# Editing a helical minibinder against the toxin RelE

## The starting design and its footprint

The starting design was a 92-residue minibinder with three helices, set against the addiction module toxin RelE from Bacteroidota. The structures described here were modeled, and every effect on binding is a prediction drawn from them rather than a measurement.

Target sequence: MARQIIWTERAQKERIKILTFWNIHNKSNRYSVGLNKLIVEALELISKYPLIGKPTEIHNVRVKVLKNYHLIYEITPRHIVVLSLWDCRQKPRML

Starting binder sequence: LKEELAEAFRKIQELILPILRKEESTDVAPLLMELVEVAGIMYRNPRKAKKHKKRLFSLIYEAMKKSPDKKAMKELYDAVKNFDKIIEEINN

Backbone model:
């Protein structure tokens, strides 16, 4: 049985921020609608095949790369918990 | 010391997950994901970990600056310091 998808409030805010950026930048919602469709389709696949994402150093936390975005999620017995969504080109800089 | 290092690394992993689950208005998650990756590199090769020490502490300092949860960040910082201390002991 496929696991239910749960978005943390942080991850939901991150998604909205990304989609809003593209709406403003492009003065159109076409790209953001397409991007959101890709996110939803990826999570539907993850709900059925949780291990398709790349493992991380944190147990049961995986990364799925979508275009330039990292979708960070946790696998629990009943859920896929979306922890974060962020642009991989905005990696923390070396100090 | 090998078992102690494994426990110290596990503590870092355990402290990060609840922080990732919390609602926060800051972009701390990329910092924490890279922090645990760097710690993992150091854990897997502690004899050559010294070159990663600066990056490890830079990441935790930046996360502490961005995060409003000072208690969680203090606990994580202490775990990172303990992890580094054990690596230093291995290399003596």
């Amino acid at each position: 049985m496929a696991r239910q998808i749960i978005w943390t409030e942080r991850a939901q805010k991150e998604r909205i921020k990304i989609l809003t950026f593209w709406n403003i930048h492009n003065k159109s919602n076409r790209y953001s609608v397409g991007l959101n469709k890709l996110i939803v389709e990826a999570l539907e696949l993850i709900s059925k095949y949780p291990l398709i994402g790349k493992p991380t150093e944190i147990h049961n936390v995986r990364v799925k790369v979508l275009k330039n975005y990292h979708l960070i999620y946790e696998i629990t017995p009943r859920h896929i918990v979306v922890l974060s969504l962020w642009d991989c080109r905005q990696k923390p800089r070396m100090l | 010391l090998k078992e102690e290092l494994a426990e110290a690394f596990r503590k870092i992993q355990e402290l990060i997950l609840p922080i990732l689950r919390k609602e926060e208005s800051t972009d701390v998650a990329p910092l924490l994901m890279e922090l645990v990756e760097v710690a993992g590199i150091m854990y897997r090769n502690p004899r050559k970990a010294k070159k990663h020490k600066k990056r490890l502490f830079s990441l935790i300092y930046e996360a502490m600056k961005k995060s409003p949860d000072k208690k969680a960040m203090k606990e994580l910082y202490d775990a990172v310091k303990n992890f580094d201390k054990i690596i230093e002991e291995i290399n003596n």

Residues belong to the binder unless labeled as the target's. Along helix 1, Phe9 lay against target Glu57, and Gln13 hydrogen-bonded to that residue's backbone. Ile16 rested on target Ile58, while Leu17 touched target Glu74 and Arg21 formed a salt bridge with it. The backbones of Ile19 and Leu20 hydrogen-bonded to target Arg10, and Leu20 also met target Leu83. In the following loop, Glu23 sat against target Glu9.

Helix 2 placed Pro30 on target Trp86, Leu31 on target Pro92, and Met33 and Val36 along the target loop from Thr56 to Ile58. Glu37 lay near target Glu57, which formed a salt bridge with Arg44. From helix 3, Arg55 and Leu59 reached Met94 and Pro92, respectively, in the target's tail.

Each mutant was built on and compared with the best design so far, called the incumbent.

## The binder loop and the target's tail

Glu23Thr+Ser58Lys left predicted affinity essentially unchanged. Glu23 had pressed its negative charge against target Glu9, whereas the shorter, neutral threonine only grazed target Arg10. Relief of repulsion may have been offset by lost packing. Position 58, in helix 3, had no consistent contact with the target as either residue. The starting design remained the incumbent.

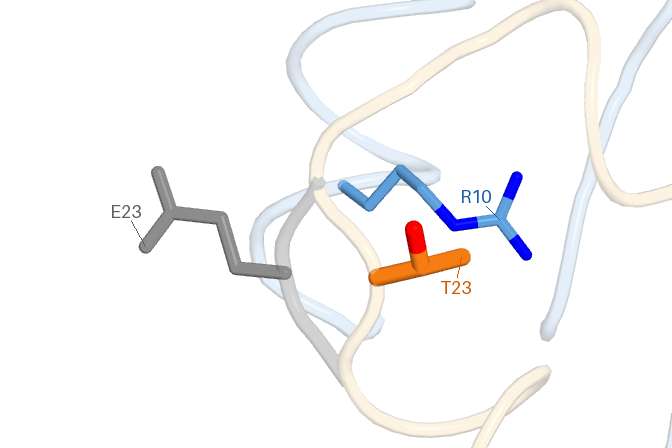
Glu23Thr near target Arg10, with the old binder laid onto the new pose; in the close-ups the old side chain is gray, the new one orange and target residues blue. These views use one predicted model apiece and draw its polar contacts as dashes; the text goes by what most predictions agree on, which may be fewer bonds.

With Ile19Trp+Glu23Tyr+Glu37Thr, predicted affinity decreased sharply. The mutant could not be placed reliably on the target, so its contacts could not be read. Two large aromatics had entered the region facing target Glu9 and Arg10, and crowding there may have outweighed the removal of a like charge near target Glu57. The edits were discarded.

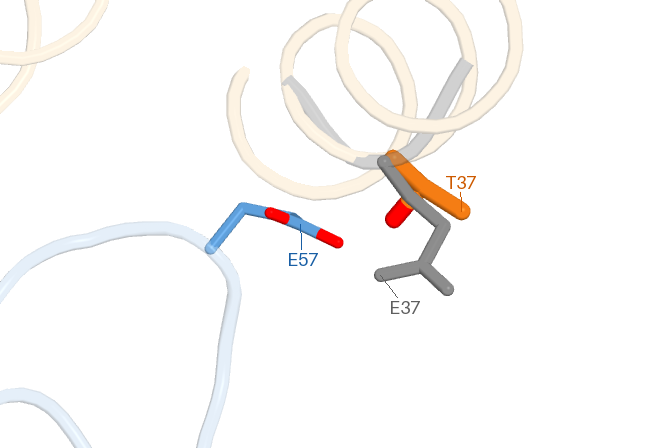
Glu37Thr beside target Glu57, with the mutant laid onto the earlier design's pose.

Leu31Tyr came out ahead in the prediction. Leucine at this helix 2 position had touched target Pro92, and tyrosine extended the contact to target Met94. Elsewhere, Leu59 also reached target Met94, and Glu37 settled against target Glu57 and hydrogen-bonded to its backbone. A broad aromatic ring suits proline and methionine, so fuller coverage of the tail is a plausible explanation. This mutant became the incumbent.

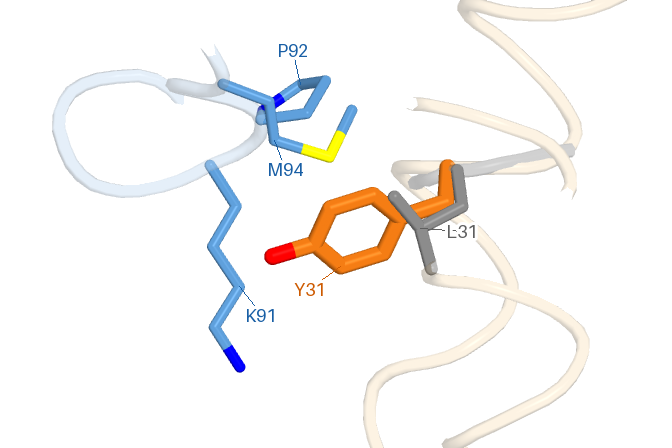
Leu31Tyr with target Lys91, Pro92 and Met94.

## Contacts around the target's Thr56 to Ile58 loop

Met33Arg+Arg44Phe was computed to be strongly unfavorable, and no dependable pose emerged. Met33 had fitted against target Thr56, Ile58 and Trp86, a largely nonpolar patch where a charge would probably be costly to bury. Phenylalanine at 44, meanwhile, could not replace the salt bridge to target Glu57. Either edit could have been responsible, and neither was kept.

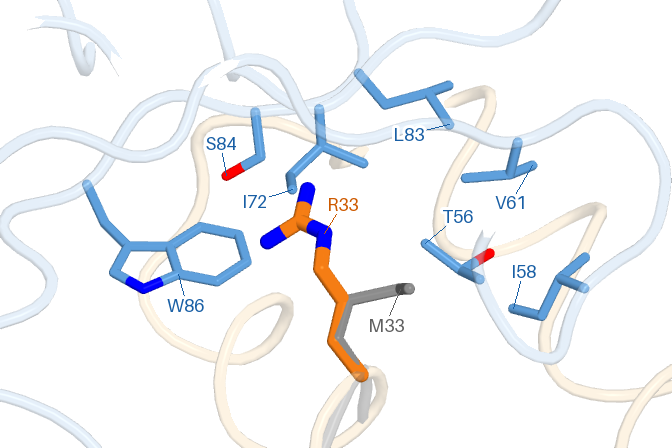
Met33Arg among target Thr56, Ile58, Leu83 and Trp86, with the mutant laid onto the earlier design's pose.

Arg21Asp+Glu37Ile+Arg44Asn was expected to be a much weaker binder. Its position on the target was uncertain. The edits removed the arginines that had paired with target Glu74 and Glu57, put an acid where the first had been, and replaced the glutamate that had hydrogen-bonded to the backbone of target Glu57. The combined loss of polar contacts was a likely cause, and the incumbent stayed.

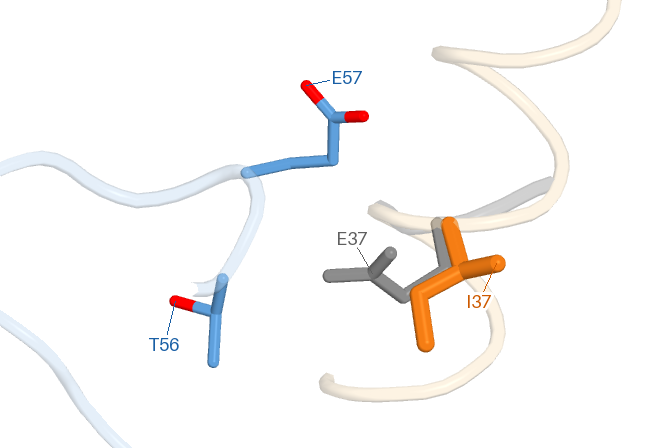
Glu37Ile near target Thr56 and Glu57, with the mutant laid onto the earlier design's pose.

## The binder loop facing the target's helix

Predicted affinity decreased with Glu23Tyr alone. The ring kept the contact with target Glu9 and added target Lys13, and Pro30 gained a contact with target Pro92. However, Glu37 lost both its packing and its hydrogen bond at target Glu57. A bulky loop residue may have nudged the binder enough to loosen this distant contact. The edit was dropped.

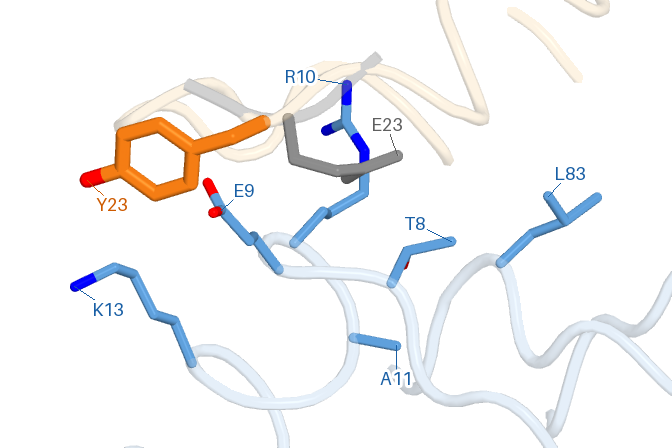
Glu23Tyr beside target Glu9, Arg10 and Lys13.

Glu23Asp+Glu24Lys was computed to be favorable. Glu24 had been close to the like-charged target Glu9, whereas Lys24 lay against it and formed a salt bridge. Position 23 exchanged its packing on target Glu9 for a backbone hydrogen bond to target Arg10. Thr26 also met target Lys13, and Pro30 reached target Pro92. Turning repulsion into attraction is an appealing explanation, although neither edit was tested alone. Both joined Tyr31 in the new incumbent.

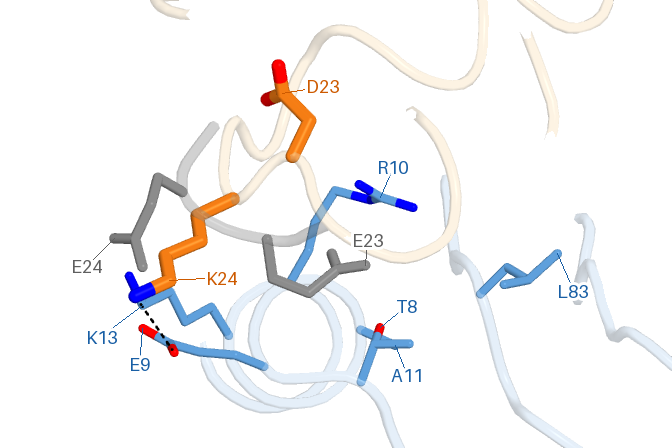
Glu23Asp+Glu24Lys facing target Glu9, Arg10 and Lys13.

## The nonpolar center and helix 2

Leu20Tyr+Asp23Gln+Met33Gln came out far behind in the prediction, without a trustworthy pose. Leu20 had rested on target Leu83 and, like Asp23, had used its backbone to bond with target Arg10. Met33 had covered target Thr56, Ile58 and Trp86. Added bulk at 20 and a polar amide at 33 may both have fitted this surface poorly. None of the edits was retained.

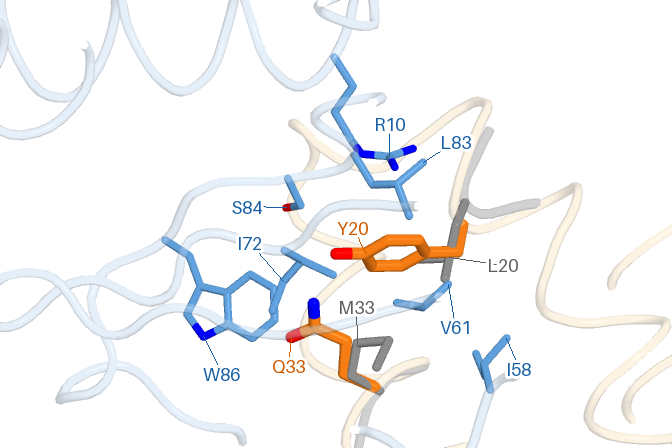
Met33Gln and Leu20Tyr near target Arg10, Ile58, Leu83 and Trp86, with the mutant laid onto the earlier design's pose.

For Ala29Met+Val36Tyr+Gly40His, predicted affinity decreased steeply and the placement was again unreliable. All three edits enlarged helix 2 residues facing the target. Ala29 had sat against target Trp86, Val36 against target Glu57 and Ile58, and Gly40 just within reach of target Glu57. There may have been too little room for larger side chains along this face. The incumbent was unchanged.

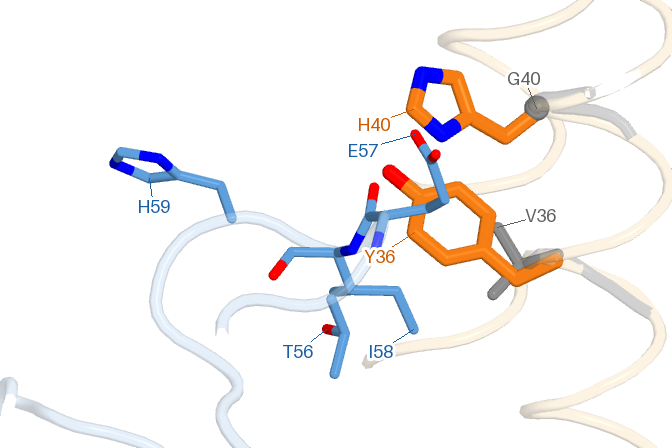
Val36Tyr and Gly40His along target Thr56 to His59, with the mutant laid onto the earlier design's pose.

Arg21Gln+Pro30Leu+Met33Leu was expected to be a far weaker binder and yielded no convincing complex. Glutamine lacked the charge with which Arg21 had paired with target Glu74. The leucines preserved nonpolar character but changed the shapes that had fitted target Trp86 and Pro92 at position 30, and target Thr56, Ile58 and Trp86 at position 33. Their effect could not be separated from the missing charge, and the mutant was set aside.

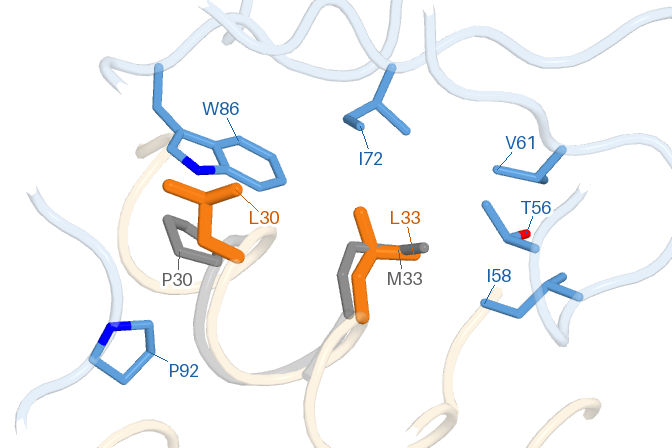
Met33Leu and Pro30Leu near target Ile58, Trp86 and Pro92, with the mutant laid onto the earlier design's pose.

## Charges near target Lys17 and Glu57

Asp27Glu made no appreciable difference to predicted affinity. Aspartate at this loop position had only brushed target Lys17, and glutamate did the same despite its longer reach. The charges were complementary, but no salt bridge formed. The incumbent kept Asp27.

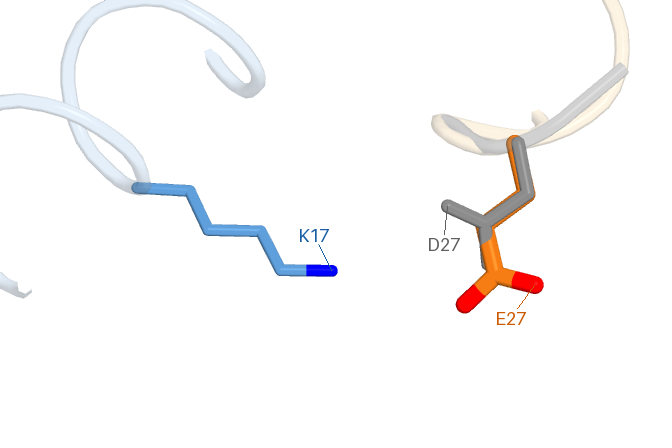
Asp27Glu beside target Lys17.

Predicted affinity increased with Asp27Glu+Val28Ile+Glu37Arg. This time Glu27 did form a salt bridge with target Lys17, and Ile28 lightly touched target Arg10, where valine had made no lasting contact. Arg37 gave up the packing and hydrogen bond at target Glu57 and only skimmed that residue and target Met94, but it also removed a like-charge pairing. Thr26 lost its contact with target Lys13.

Because Asp27Glu alone had been neutral, the gain seemed to require at least one of its companions, perhaps through better charge matching or a small adjustment of the loop. All three edits entered the incumbent.

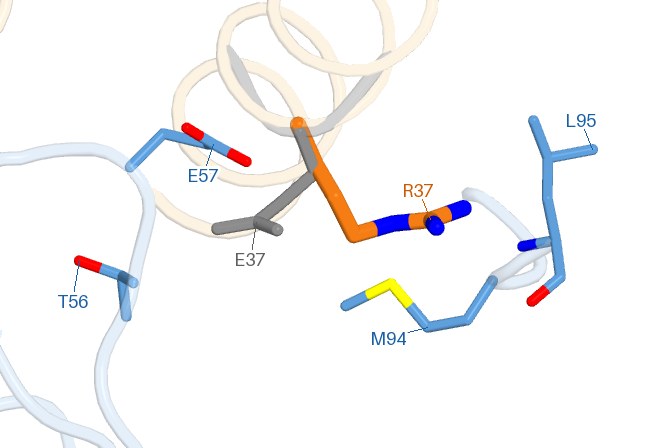
Glu37Arg near target Thr56, Glu57, Met94 and Leu95.

## Helix 1 and the surrounding contacts

Gln13Ile+Arg21Ala+Met33Gln was computed to be highly unfavorable, with no well-defined placement. Isoleucine could not supply Gln13's hydrogen bond to the backbone of target Glu57, and alanine could not pair with target Glu74. Glutamine made the residue covering target Thr56 and Ile58 more polar. Any of these losses might have contributed, and the edits were not kept.

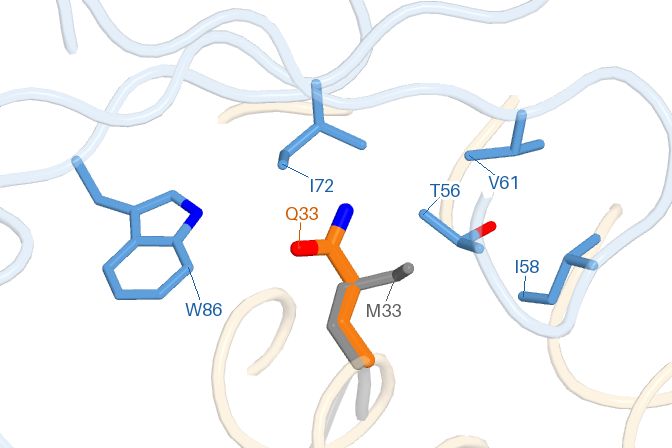
Met33Gln near target Thr56, Ile58 and Trp86, with the mutant laid onto the earlier design's pose.

Ile19Tyr+Arg21Tyr fell far behind the incumbent in the prediction. The binder shifted, and Tyr21 lay against target Trp7 in place of the salt bridge to target Glu74. Ile19 had grazed target Arg10, but Tyr19 found no regular partner. Leu17 left target Glu74, Leu20 left target Leu83, and Glu27 lost its bridge to target Lys17. The new aromatic contact apparently did not compensate, and the mutant was discarded.

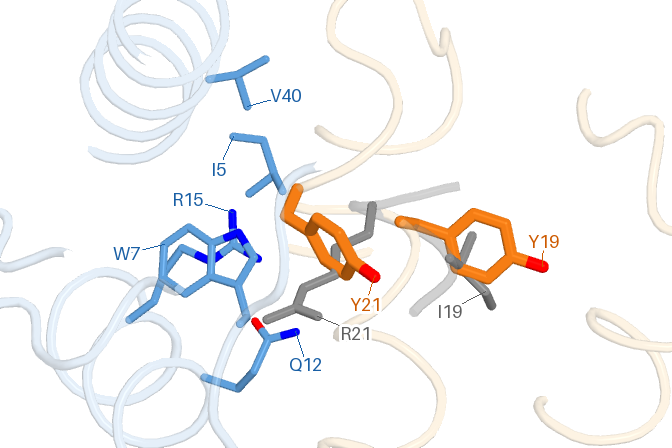
Arg21Tyr and Ile19Tyr with target Ile5, Trp7, Gln12 and Arg15, the old binder laid onto the new pose.

Glu14Lys+Asp23Glu+Arg37Glu was expected to be a weaker binder, although its contacts changed little. Position 14 stayed clear of the target, position 23 kept its backbone bond to target Arg10, and Thr26 regained target Lys13. Glu37 lost the light touch on target Met94 and returned a negative charge to the vicinity of target Glu57 without recovering the earlier hydrogen bond. That charge may have mattered, but the contacts did not settle the cause. The incumbent stood.

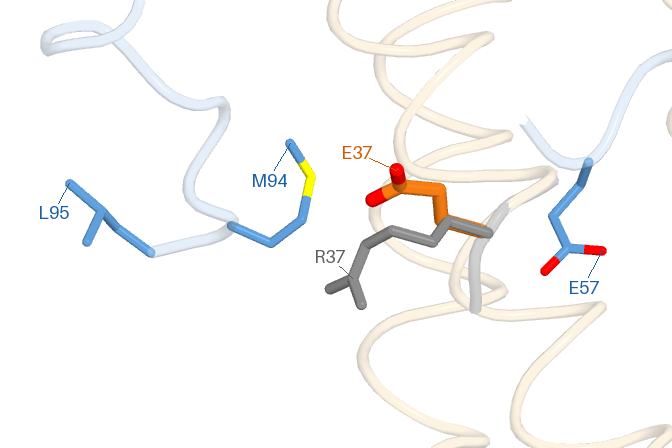
Arg37Glu near target Glu57, Met94 and Leu95.

Arg21Val by itself caused a large decrease in predicted affinity, and the binder could no longer be positioned reliably. Short, nonpolar valine had no way to replace the salt bridge to target Glu74. This single edit isolated the importance of Arg21. Every other mutant lacking that arginine had also come out far behind, suggesting that the charge pair anchored helix 1. Arg21 was retained.

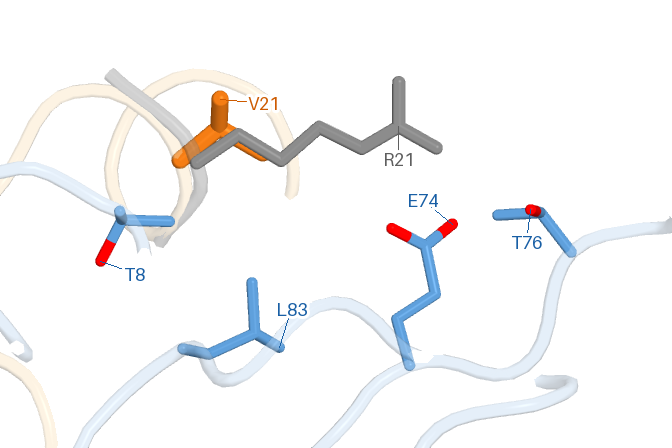
Arg21Val near target Thr8, Glu74, Thr76 and Leu83, with the mutant laid onto the earlier design's pose.

Gln13Arg+Tyr31Leu+Arg44Asn came out behind in the prediction. Arg13 made only glancing contact with target Glu57 in place of the backbone hydrogen bond, and Asn44 lost the salt bridge to it. Leu31 kept target Pro92 but not target Lys91, which tyrosine had also covered in the incumbent. Glu27 lost its bridge to target Lys17, and Glu34 left target Pro92. New packing by Ile28 on target Arg10, and by Leu59 and Glu62 on target Met94, seemed insufficient in exchange. The edits were not carried forward.

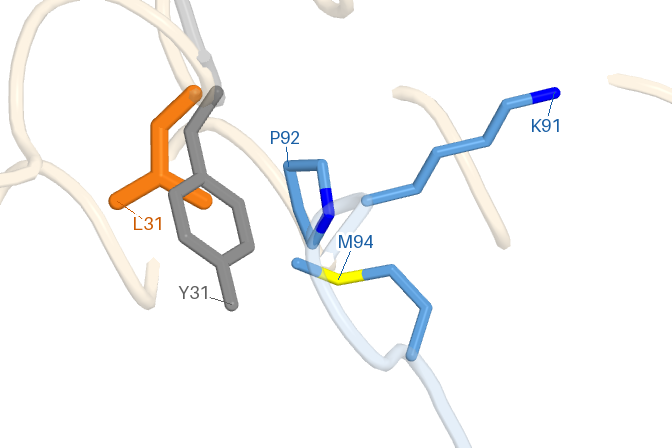
Tyr31Leu with target Lys91, Pro92 and Met94.

Ile16Trp was computed to be markedly unfavorable. Tryptophan kept isoleucine's contact with target Ile58 and added target Val61, but its neighbors rearranged. Leu17 and Met33 both lost target Ile58, and Glu27 lost its salt bridge to target Lys17. Gln13, Leu20 and Met33 gained contacts with target Ile58, Arg10 and Ile72, respectively. The large ring probably disrupted a cluster that already fitted well, and Ile16 was kept.

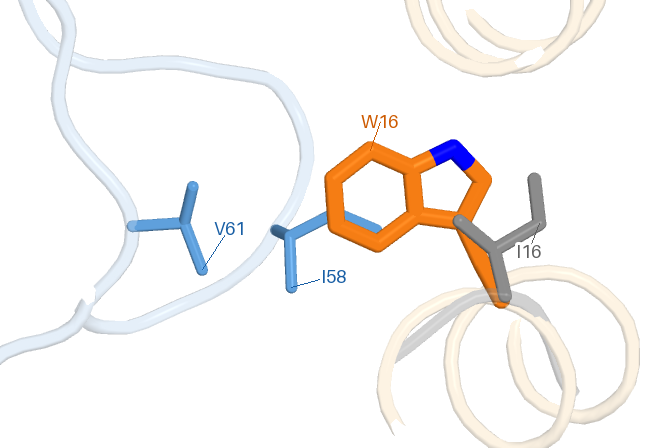
Ile16Trp against target Ile58 and Val61.

## The resulting design

The best design overall carried Glu23Asp+Glu24Lys+Asp27Glu+Val28Ile+Leu31Tyr+Glu37Arg. It was expected to be a much stronger binder than the starting design, and its interface was modeled with confidence.

Final binder sequence: LKEELAEAFRKIQELILPILRKDKSTEIAPYLMELVRVAGIMYRNPRKAKKHKKRLFSLIYEAMKKSPDKKAMKELYDAVKNFDKIIEEINN

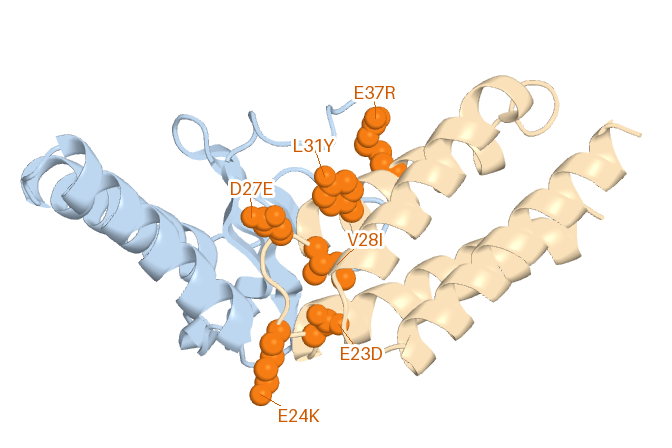
The final complex, with the target in pale blue, the binder in pale orange and side chains that differ from the start as orange spheres.

## What the predictions favored against RelE

The predictions favored a close-fitting nonpolar center bordered by complementary charges. The clearest requirement was arginine at 21, opposite target Glu74. Ile16, Leu17, Met33 and Val36 gathered around target Ile58, while Leu20 covered target Leu83 and Pro30 met target Trp86 and Pro92. Tyrosine at 31 was preferred to leucine against the target's tail.

At the edges, the favored arrangement placed Lys24 opposite target Glu9, Glu27 opposite target Lys17, and Asp23 with its backbone bonded to target Arg10. Around target Glu57, it kept Phe9 for packing, Gln13 as a hydrogen-bond donor and Arg44 for a salt bridge, and replaced the acid at 37 with arginine. These side-chain preferences were less certain, because they were tested only in combinations, were neutral alone (Glu27) or went untested (Phe9).

The predictions argued against replacing Arg21 and against large aromatics at 16 or 23. With weaker evidence, they also discouraged polar residues at 33 and extra bulk at 19, 20, 29, 36 or 40. A larger side chain paid off where it extended an existing contact and left its neighbors' contacts largely intact.